Designing a nanobody against a PAC domain-containing protein

The target is a PAC domain-containing protein from Actinomycetaceae.

Target sequence: MEAAESEAIPREVISGEAISREDSEYVASFKPLVEFLGVALGESTEVVLHDVSDLDHSVIAIANSHVTQRTVGSPATDLMLRVLRAGEGTTADYLTGYEAITPGRARTLRSSTFFIRRRGRIIGMLCLNSDQTVLRQLDETVKKIAALYFPNPERRKEAPAEKPEILASSVADMKTAAMESVLSRYHVSVDHLTQAERLEVVRSLDEDGFFQLRGAVTDLALAMNLSEPTVYRYLRQARA

Starting nanobody: EVQLVESGGGLVQAGGSLRLSCVASGITISGDLMAWYRQPPGNERDWVATITSGGTQYADSVKGRFTVSRDNAKNTLYLQMNSLEPEDTATYYCWDLQNDIWGQGTLVTVSS

A model of the two together, with the target as the first chain:
Amino acid sequence: MEAAESEAIPREVISGEAISREDSEYVASFKPLVEFLGVALGESTEVVLHDVSDLDHSVIAIANSHVTQRTVGSPATDLMLRVLRAGEGTTADYLTGYEAITPGRARTLRSSTFFIRRRGRIIGMLCLNSDQTVLRQLDETVKKIAALYFPNPERRKEAPAEKPEILASSVADMKTAAMESVLSRYHVSVDHLTQAERLEVVRSLDEDGFFQLRGAVTDLALAMNLSEPTVYRYLRQARA
Amino acid sequence: EVQLVESGGGLVQAGGSLRLSCVASGITISGDLMAWYRQPPGNERDWVATITSGGTQYADSVKGRFTVSRDNAKNTLYLQMNSLEPEDTATYYCWDLQNDIWGQGTLVTVSS
């Protein structure tokens, strides 16, 4: 007669709701971390905890909210929506050091996001938004002071920035550093350099005076996995 | 027109290497949050690598074999893929997350 008492709720409905509630409880367990990081990282870093179950009201905890003027109940960001849309597969565990802006305030922030996952799915996000205005002002002040004390600072800065001087204690260390400096520009292993790239490596080193050093051809041949005759051929091409 | 164009895909034997390029036009990608994704045949898109001004990150399956980099002067994002395995077979896409722009993809096929 009162079978309704024993059959009131289908198990699949309860399991579905229980799973969603478990996800939200897991995300909410990060709320004390929001408070801790808000104090530990200082007033210029906002800490935001998002639950992705309600993207219109995803913010469930926030510290130092004056940075963006957001509140609990604020919506997901456009970046969150893009990540969730693309992330049906795996995504990175976190993203750091990217630019974010506050609409209407024209303020640029340095931002980072940690992804909270359960069973392979992103269910929350912990975001840091750092206002670097004071650091930028300090950096600009230091540059102004440097310009005052070093005539023609642009000329000096450009020379060191374009080609940092190598201060080595030995000729062997100098050769190694010079080769690494040029080769690092290509972000590939030496075996995957094209013929044109190899010629540019040799040309750059020749312009730097590398081949005036004793044993330079031999060292470069070893570093590039080439024969010495091959290095000489590139050197002749570079000087033509 | 704002677009990202991938190139450098092709057929390669297992253990081989390829370098993918993603050339941006109509926008400047310097400093942008950029990523490489791949879509294996018949499967969903998987994250491969991310680059920000703060550094690079890689999926566990490619860590140590793939390197993402950027040449600001050429407005180009690169993916150097070494020690390729048949499981790396996929269409590779670059994504500018800052501007929400995807490239059209370049197919990489790794034969056993």

All structures and outcomes described here come from computation, and none has been measured in the laboratory.

Assuming the binder acquires L97S, in CDR3 (numbering is sequential along each chain), the complex is predicted to be less stable. The change trades a hydrophobic side chain for a small polar one. Neither version settles into a reliable position on the target, so no contact explains the loss. The starting design remains the current lead.

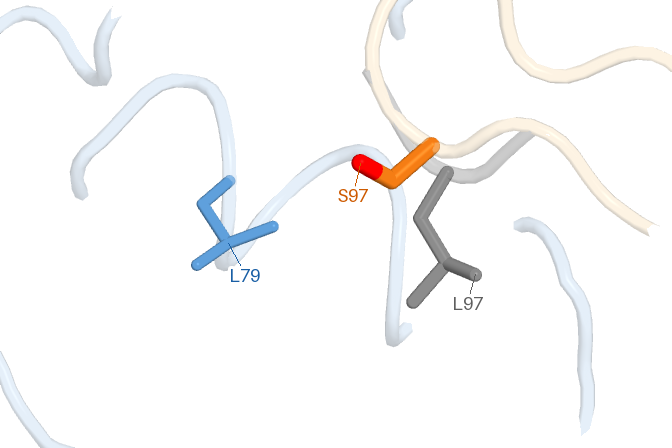
Binder change L97S near target Leu79, with the old side chain in gray, the new one in orange and the target in blue. Dashes in these pictures mark polar contacts in a single prediction; the text goes by what most predictions agree on, which may be fewer bonds.

Set the L33I/G54Q/L97R/D100N mutant against the current lead, and the mutant is expected to bind more weakly. These changes span all three CDRs and make CDR3 more positive. The binding geometry is still uncertain, and no single change can take the blame.

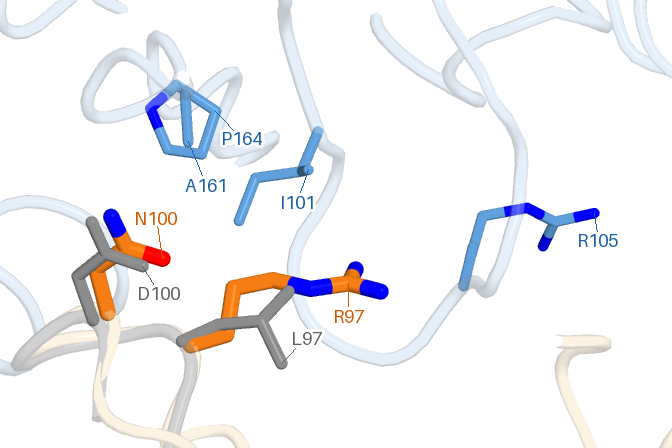
Binder changes L97R/D100N with target Ile101, Arg105, Ala161 and Pro164.

With T50K/Q57D/L97M/D100F in place, the binder is predicted to underperform the current lead. CDR2 gains two opposite charges, while CDR3 gains a flexible methionine and an aromatic ring. Again, there are no trustworthy contacts to interpret.

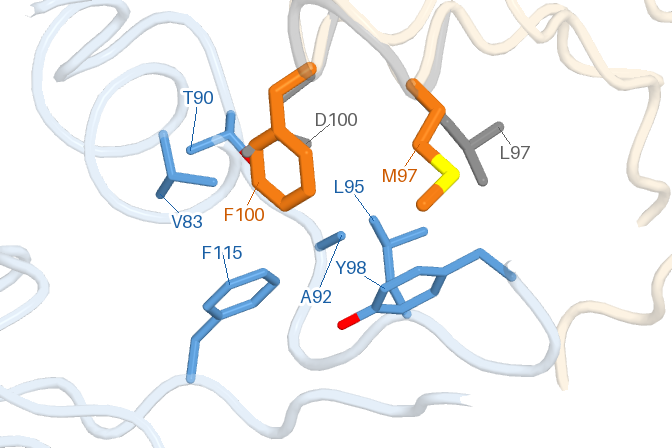
Binder changes L97M/D100F with target Val83, Thr90, Ala92, Leu95, Tyr98 and Phe115.

If we introduce L33E, we see looser predicted binding. An acid replaces a leucine in CDR1. Burying a charge is generally costly, but without a dependable model of the complex we cannot tell whether that happens here.

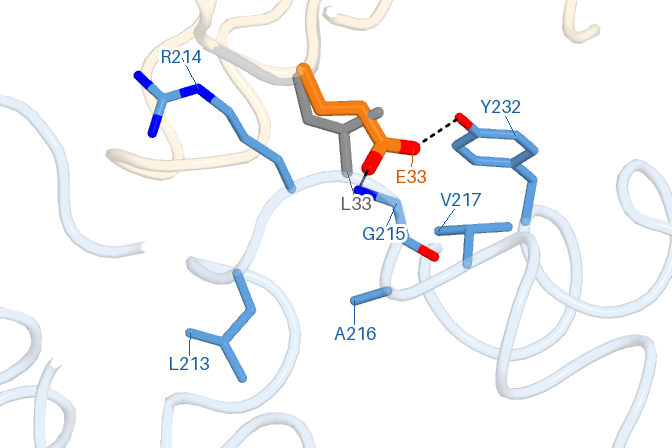
Binder change L33E with target Leu213, Arg214, Val217 and Tyr232.

Assuming the binder takes L33T instead, the modelled complex is again less stable. Threonine is small and neutral, so charge alone cannot account for both losses. Position 33 may prefer a hydrophobic side chain, though the binder's placement remains unresolved. None of the changes so far is kept.

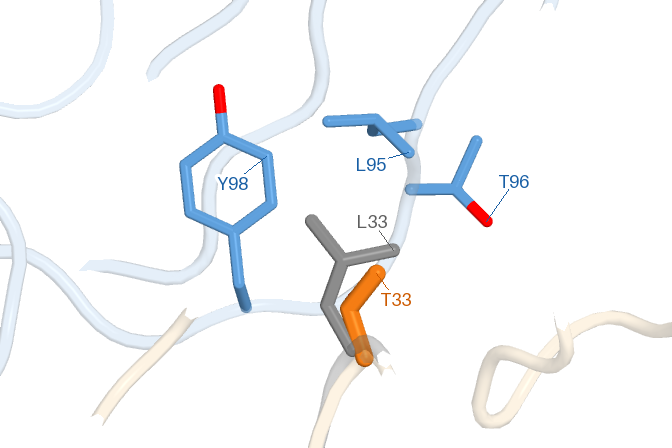
Binder change L33T with target Leu95, Thr96 and Tyr98.

Compare the D100N mutant with the current lead, and the mutant is predicted to bind more tightly. The binder now takes up a well-defined position, with Asn100 of CDR3 resting against Arg82 on a target helix. Asparagine keeps roughly the shape of aspartate without its charge. The contact does not explain the gain, since an acid would normally suit an arginine neighbour. D100N is carried forward into the current lead.

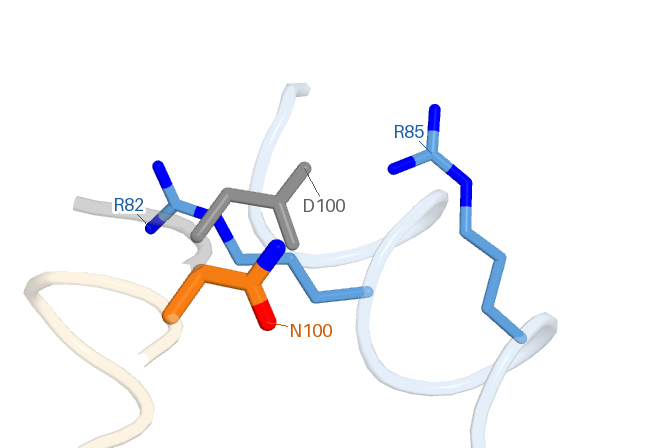
Binder change D100N with target Arg82 and Arg85.

With Q57Y in place, the binder is expected to fall short of the current lead. In CDR2, Gln57 lies against target Tyr94 and hydrogen bonds to its backbone. With tyrosine there, the binder can no longer be placed reliably. The larger ring may not reproduce the glutamine's bond in this particular arrangement of the loops, and Gln57 stays.

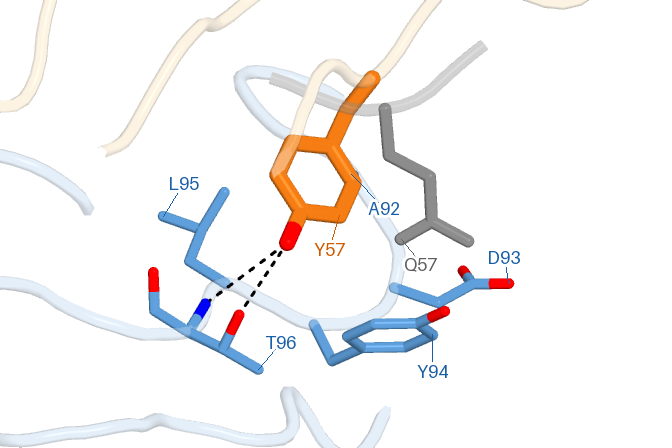
Binder change Q57Y with target residues Ala92 through Thr96.

If we introduce L33V/G54M/Q98R/N100K, predicted binding becomes far looser. In the current lead, binder Leu33 nestles against target Leu79, Leu95 and Tyr98, and binder Gly54 just grazes target Gly97. The binder's Gln98 backbone and Asn100 both engage target Arg82. The mutant has no clear binding geometry. Two new positive charges near that arginine could be repelled, and valine may cover the hydrophobic patch less well, but these effects cannot be separated.

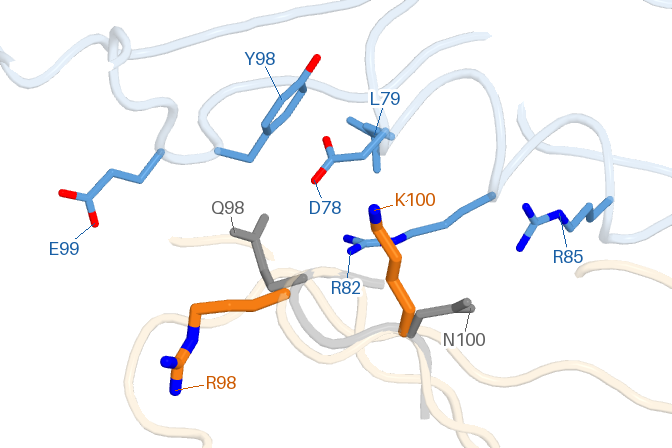
Binder changes Q98R/N100K with target Asp78, Leu79, Arg82, Arg85, Tyr98 and Glu99.

Assuming the binder acquires L97I, the complex is computed to be far less stable. Binder Leu97 touches target Leu79, and its backbone hydrogen bonds to target Arg82. The mutant loses its defined position. Isoleucine is similarly hydrophobic but branches closer to the backbone, which may fit poorly with the way the current lead sits on the helix.

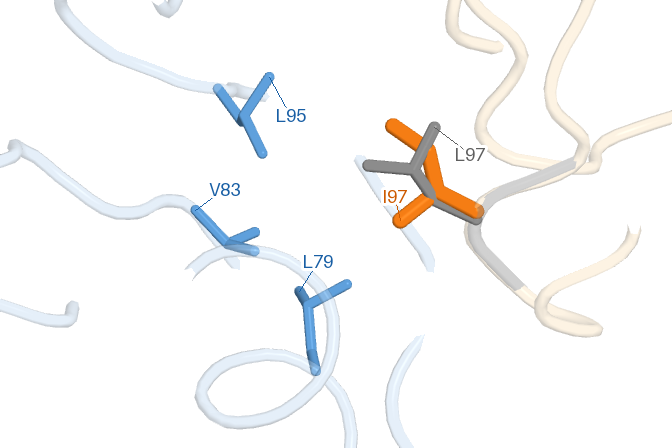
Binder change L97I with target Leu79, Val83 and Leu95.

Set against the current lead, the Q98W mutant is predicted to bind far more weakly. Binder Gln98 uses its backbone to hydrogen bond with target Arg82. Tryptophan could in principle keep that bond, yet no reliable complex emerges. Its bulk may disturb how CDR3 presents its backbone.

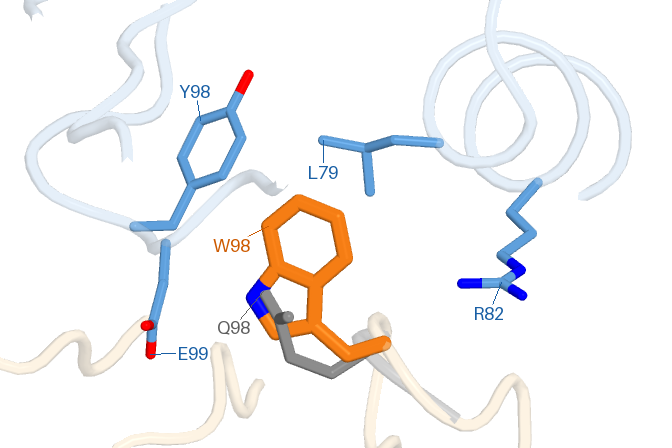
Binder change Q98W with target Leu79, Arg82, Tyr98 and Glu99.

With S53W in place, the binder falls far behind the current lead in predicted affinity. Ser53, in CDR2, hydrogen bonds to the backbone of target Gly97 and to target Arg110. Tryptophan replaces the small hydroxyl with a large ring system, and the placement becomes uncertain. This polar spot probably has little room for it.

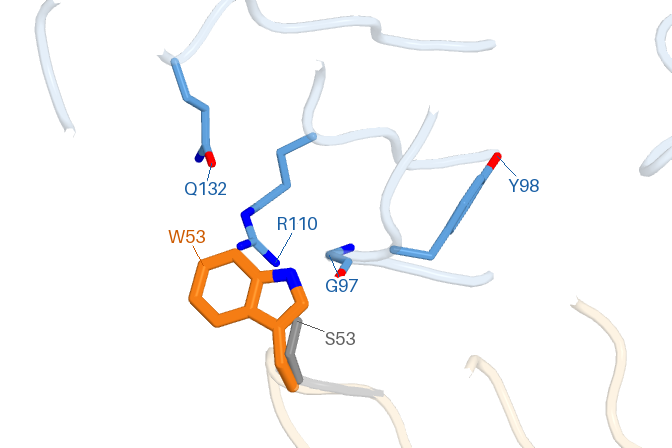
Binder change S53W with target Gly97, Tyr98, Arg110 and Gln132.

If we introduce T52L, we can expect looser binding. Binder Thr52, also in CDR2, hydrogen bonds to the backbone of Thr96 in a target strand. The mutant's contacts are unresolved, but a leucine side chain cannot form hydrogen bonds, which plausibly accounts for the loss.

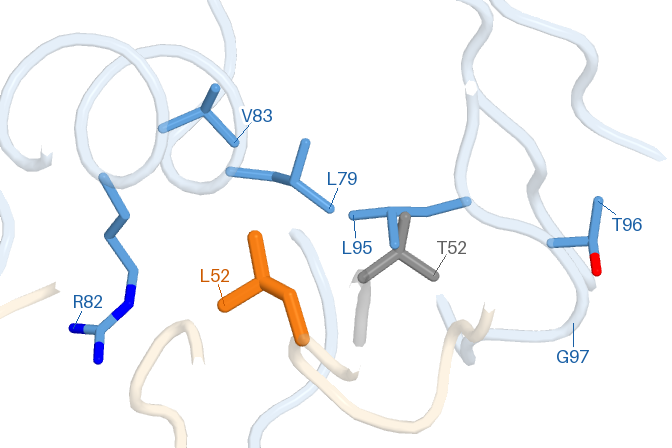
Binder change T52L with target Leu79, Arg82, Val83, Leu95, Thr96 and Gly97.

Assuming the binder acquires G54V/W95A/Q98Y/N100L, the modelled complex is far less stable and has no settled geometry. Binder Trp95 had leaned on target Ala86, and alanine removes its ring. The other changes add bulk beside target Gly97 and replace both amides near target Arg82. Any of them could contribute. The current lead still carries only D100N.

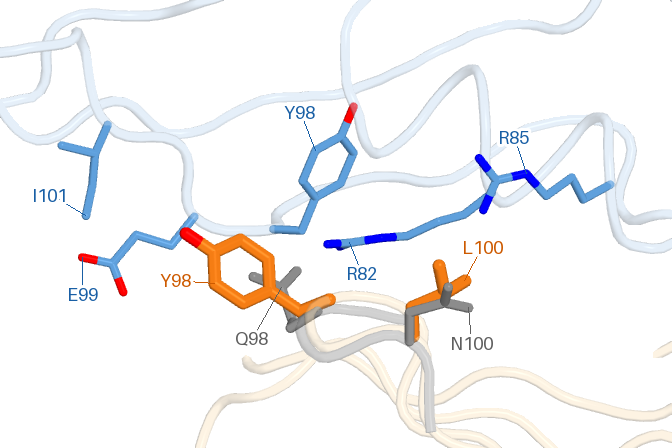
Binder changes Q98Y/N100L with target Arg82, Arg85, Tyr98, Glu99 and Ile101.

Compare L33I/S53D/Q57Y/N100D with the current lead, and the mutant is predicted to bind more tightly. The binder shifts on the target. Its Ile33 keeps contact with target Leu95 and Tyr98 but leaves Leu79. Binder Asp53 bonds backbone to backbone with target Gly97 and forms a salt bridge with target Arg110, where serine made a hydrogen bond. Binder Tyr57 spreads over target Ala92, Tyr94 and Leu95, and bonds to the backbone of target Thr96 instead of Tyr94. The restored Asp100 stays against target Arg82 and adds a salt bridge to target Arg85.

The shift also affects unchanged residues. Binder Gly31 gains a backbone hydrogen bond with target Glu99, while binder Trp47 and Thr52 meet target Thr90 and Tyr98, respectively. Binder Glu44 escapes the like charge of target Glu88, although binder Asp46 loses its hydrogen bonds to target Thr90. Notice that Tyr57 and Asp100 each fared worse in earlier single comparisons. Their value seems to depend on the surrounding residues, and no one change can claim this gain. All four pass into the current lead.

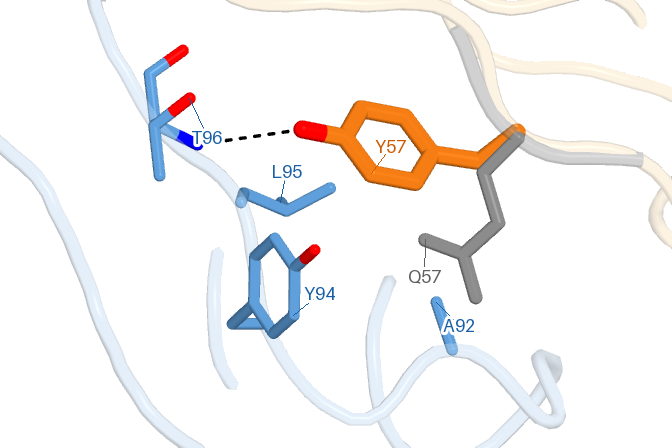
Binder change Q57Y with target Ala92, Tyr94, Leu95 and Thr96.

With L97I in place on this background, the binder is predicted to outperform the current lead. After the shift, binder Leu97 no longer touches target Leu79 and offers only its backbone bond to target Arg82. Isoleucine keeps that bond and also presses against the arginine, whose long side chain provides nonpolar surface. The same change was very costly earlier, which suggests that the better shape depends on how the binder sits. Ile97 joins the current lead.

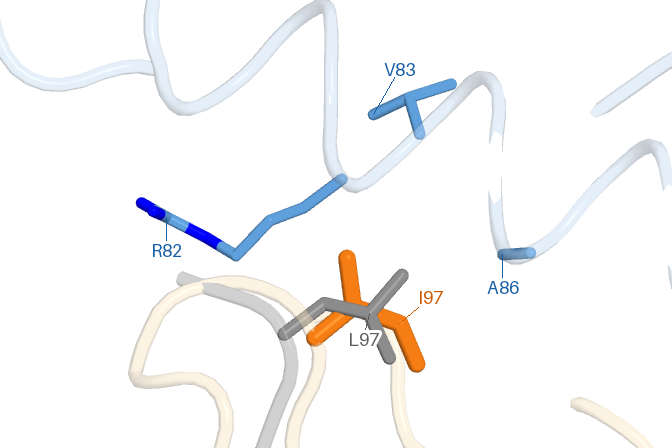
Binder change L97I with target Arg82, Val83 and Ala86.

If we introduce T52S/D53A/Y57M/I97L, we see far looser predicted binding. In the current lead, binder Thr52 and Asp53 bond to the backbone of target Thr96 and Gly97, respectively. Binder Tyr57 covers target Ala92, Tyr94 and Leu95 and bonds to both the backbone and side chain of Thr96. Methionine lacks tyrosine's ring and hydroxyl, serine and alanine trim the loop's side chains, and I97L undoes the preceding gain at target Arg82. The mutant cannot be placed reliably, and each change's share of the loss is unknown. It is set aside.

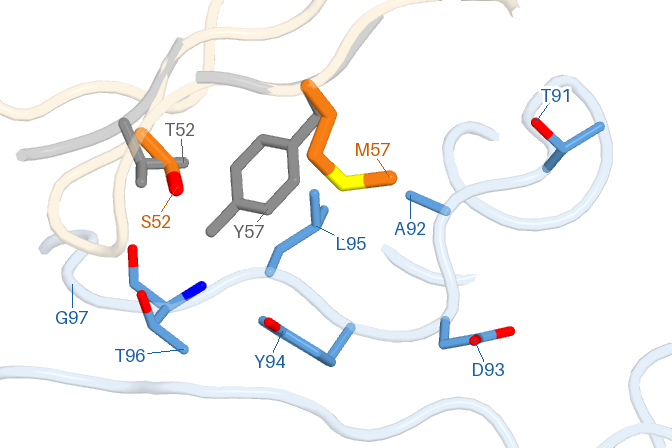
Binder changes T52S/Y57M with target residues Thr91 through Gly97.

The best design overall is L33I/S53D/Q57Y/L97I, with position 100 back at its original aspartate. It has a well-defined modelled interface and is predicted to bind far better than the starting nanobody.

Final sequence: EVQLVESGGGLVQAGGSLRLSCVASGITISGDIMAWYRQPPGNERDWVATITDGGTYYADSVKGRFTVSRDNAKNTLYLQMNSLEPEDTATYYCWDIQNDIWGQGTLVTVSS

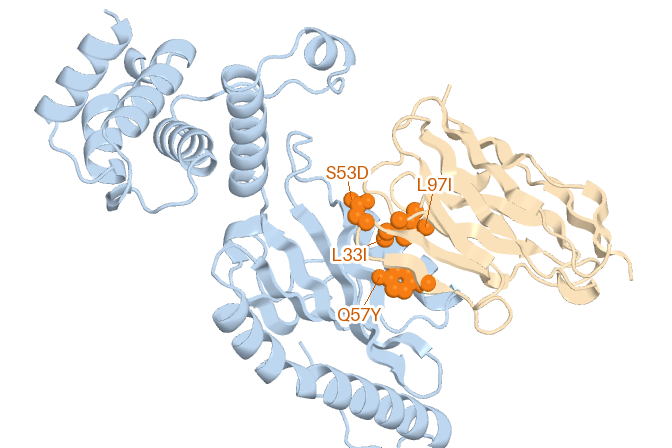
The whole final complex, with the target in pale blue, the binder in pale orange and the side chains of L33I/S53D/Q57Y/L97I as orange spheres.

The predictions favor a binder that holds both the target strand from Tyr94 to Glu99 and the helix around Arg82. Along the strand, binder Gly31, Thr52, Asp53 and Gly54 supply hydrogen bonds to the target backbone, and small or polar residues appear to suit these positions. The salt bridge from Asp53 to target Arg110 is absent in the final model, so that charge may not be essential. Binder position 33 favors an aliphatic side chain against target Leu95 and Tyr98, and tyrosine at binder position 57 combines packing with hydrogen bonding when its companion changes are present. Framework Trp47 adds contact with target Thr90 and Thr91.

On the helix, the favored binder offers the ring of Trp95 to target Arg85 and Ala86, and the backbones of Ile97 and Gln98 to target Arg82. Position 97 suits a branched hydrophobic residue and position 100 a short polar one, in the final arrangement isoleucine and an aspartate paired with target Arg85. The predictions argue against glutamate or threonine at binder position 33, leucine at 52, tryptophan at 53 or 98 and, less certainly, positive charges facing the helix's arginines. Binder positions 57, 97 and 100 are best judged in combination with the rest of the interface, because their predicted preferences reverse from one background to another.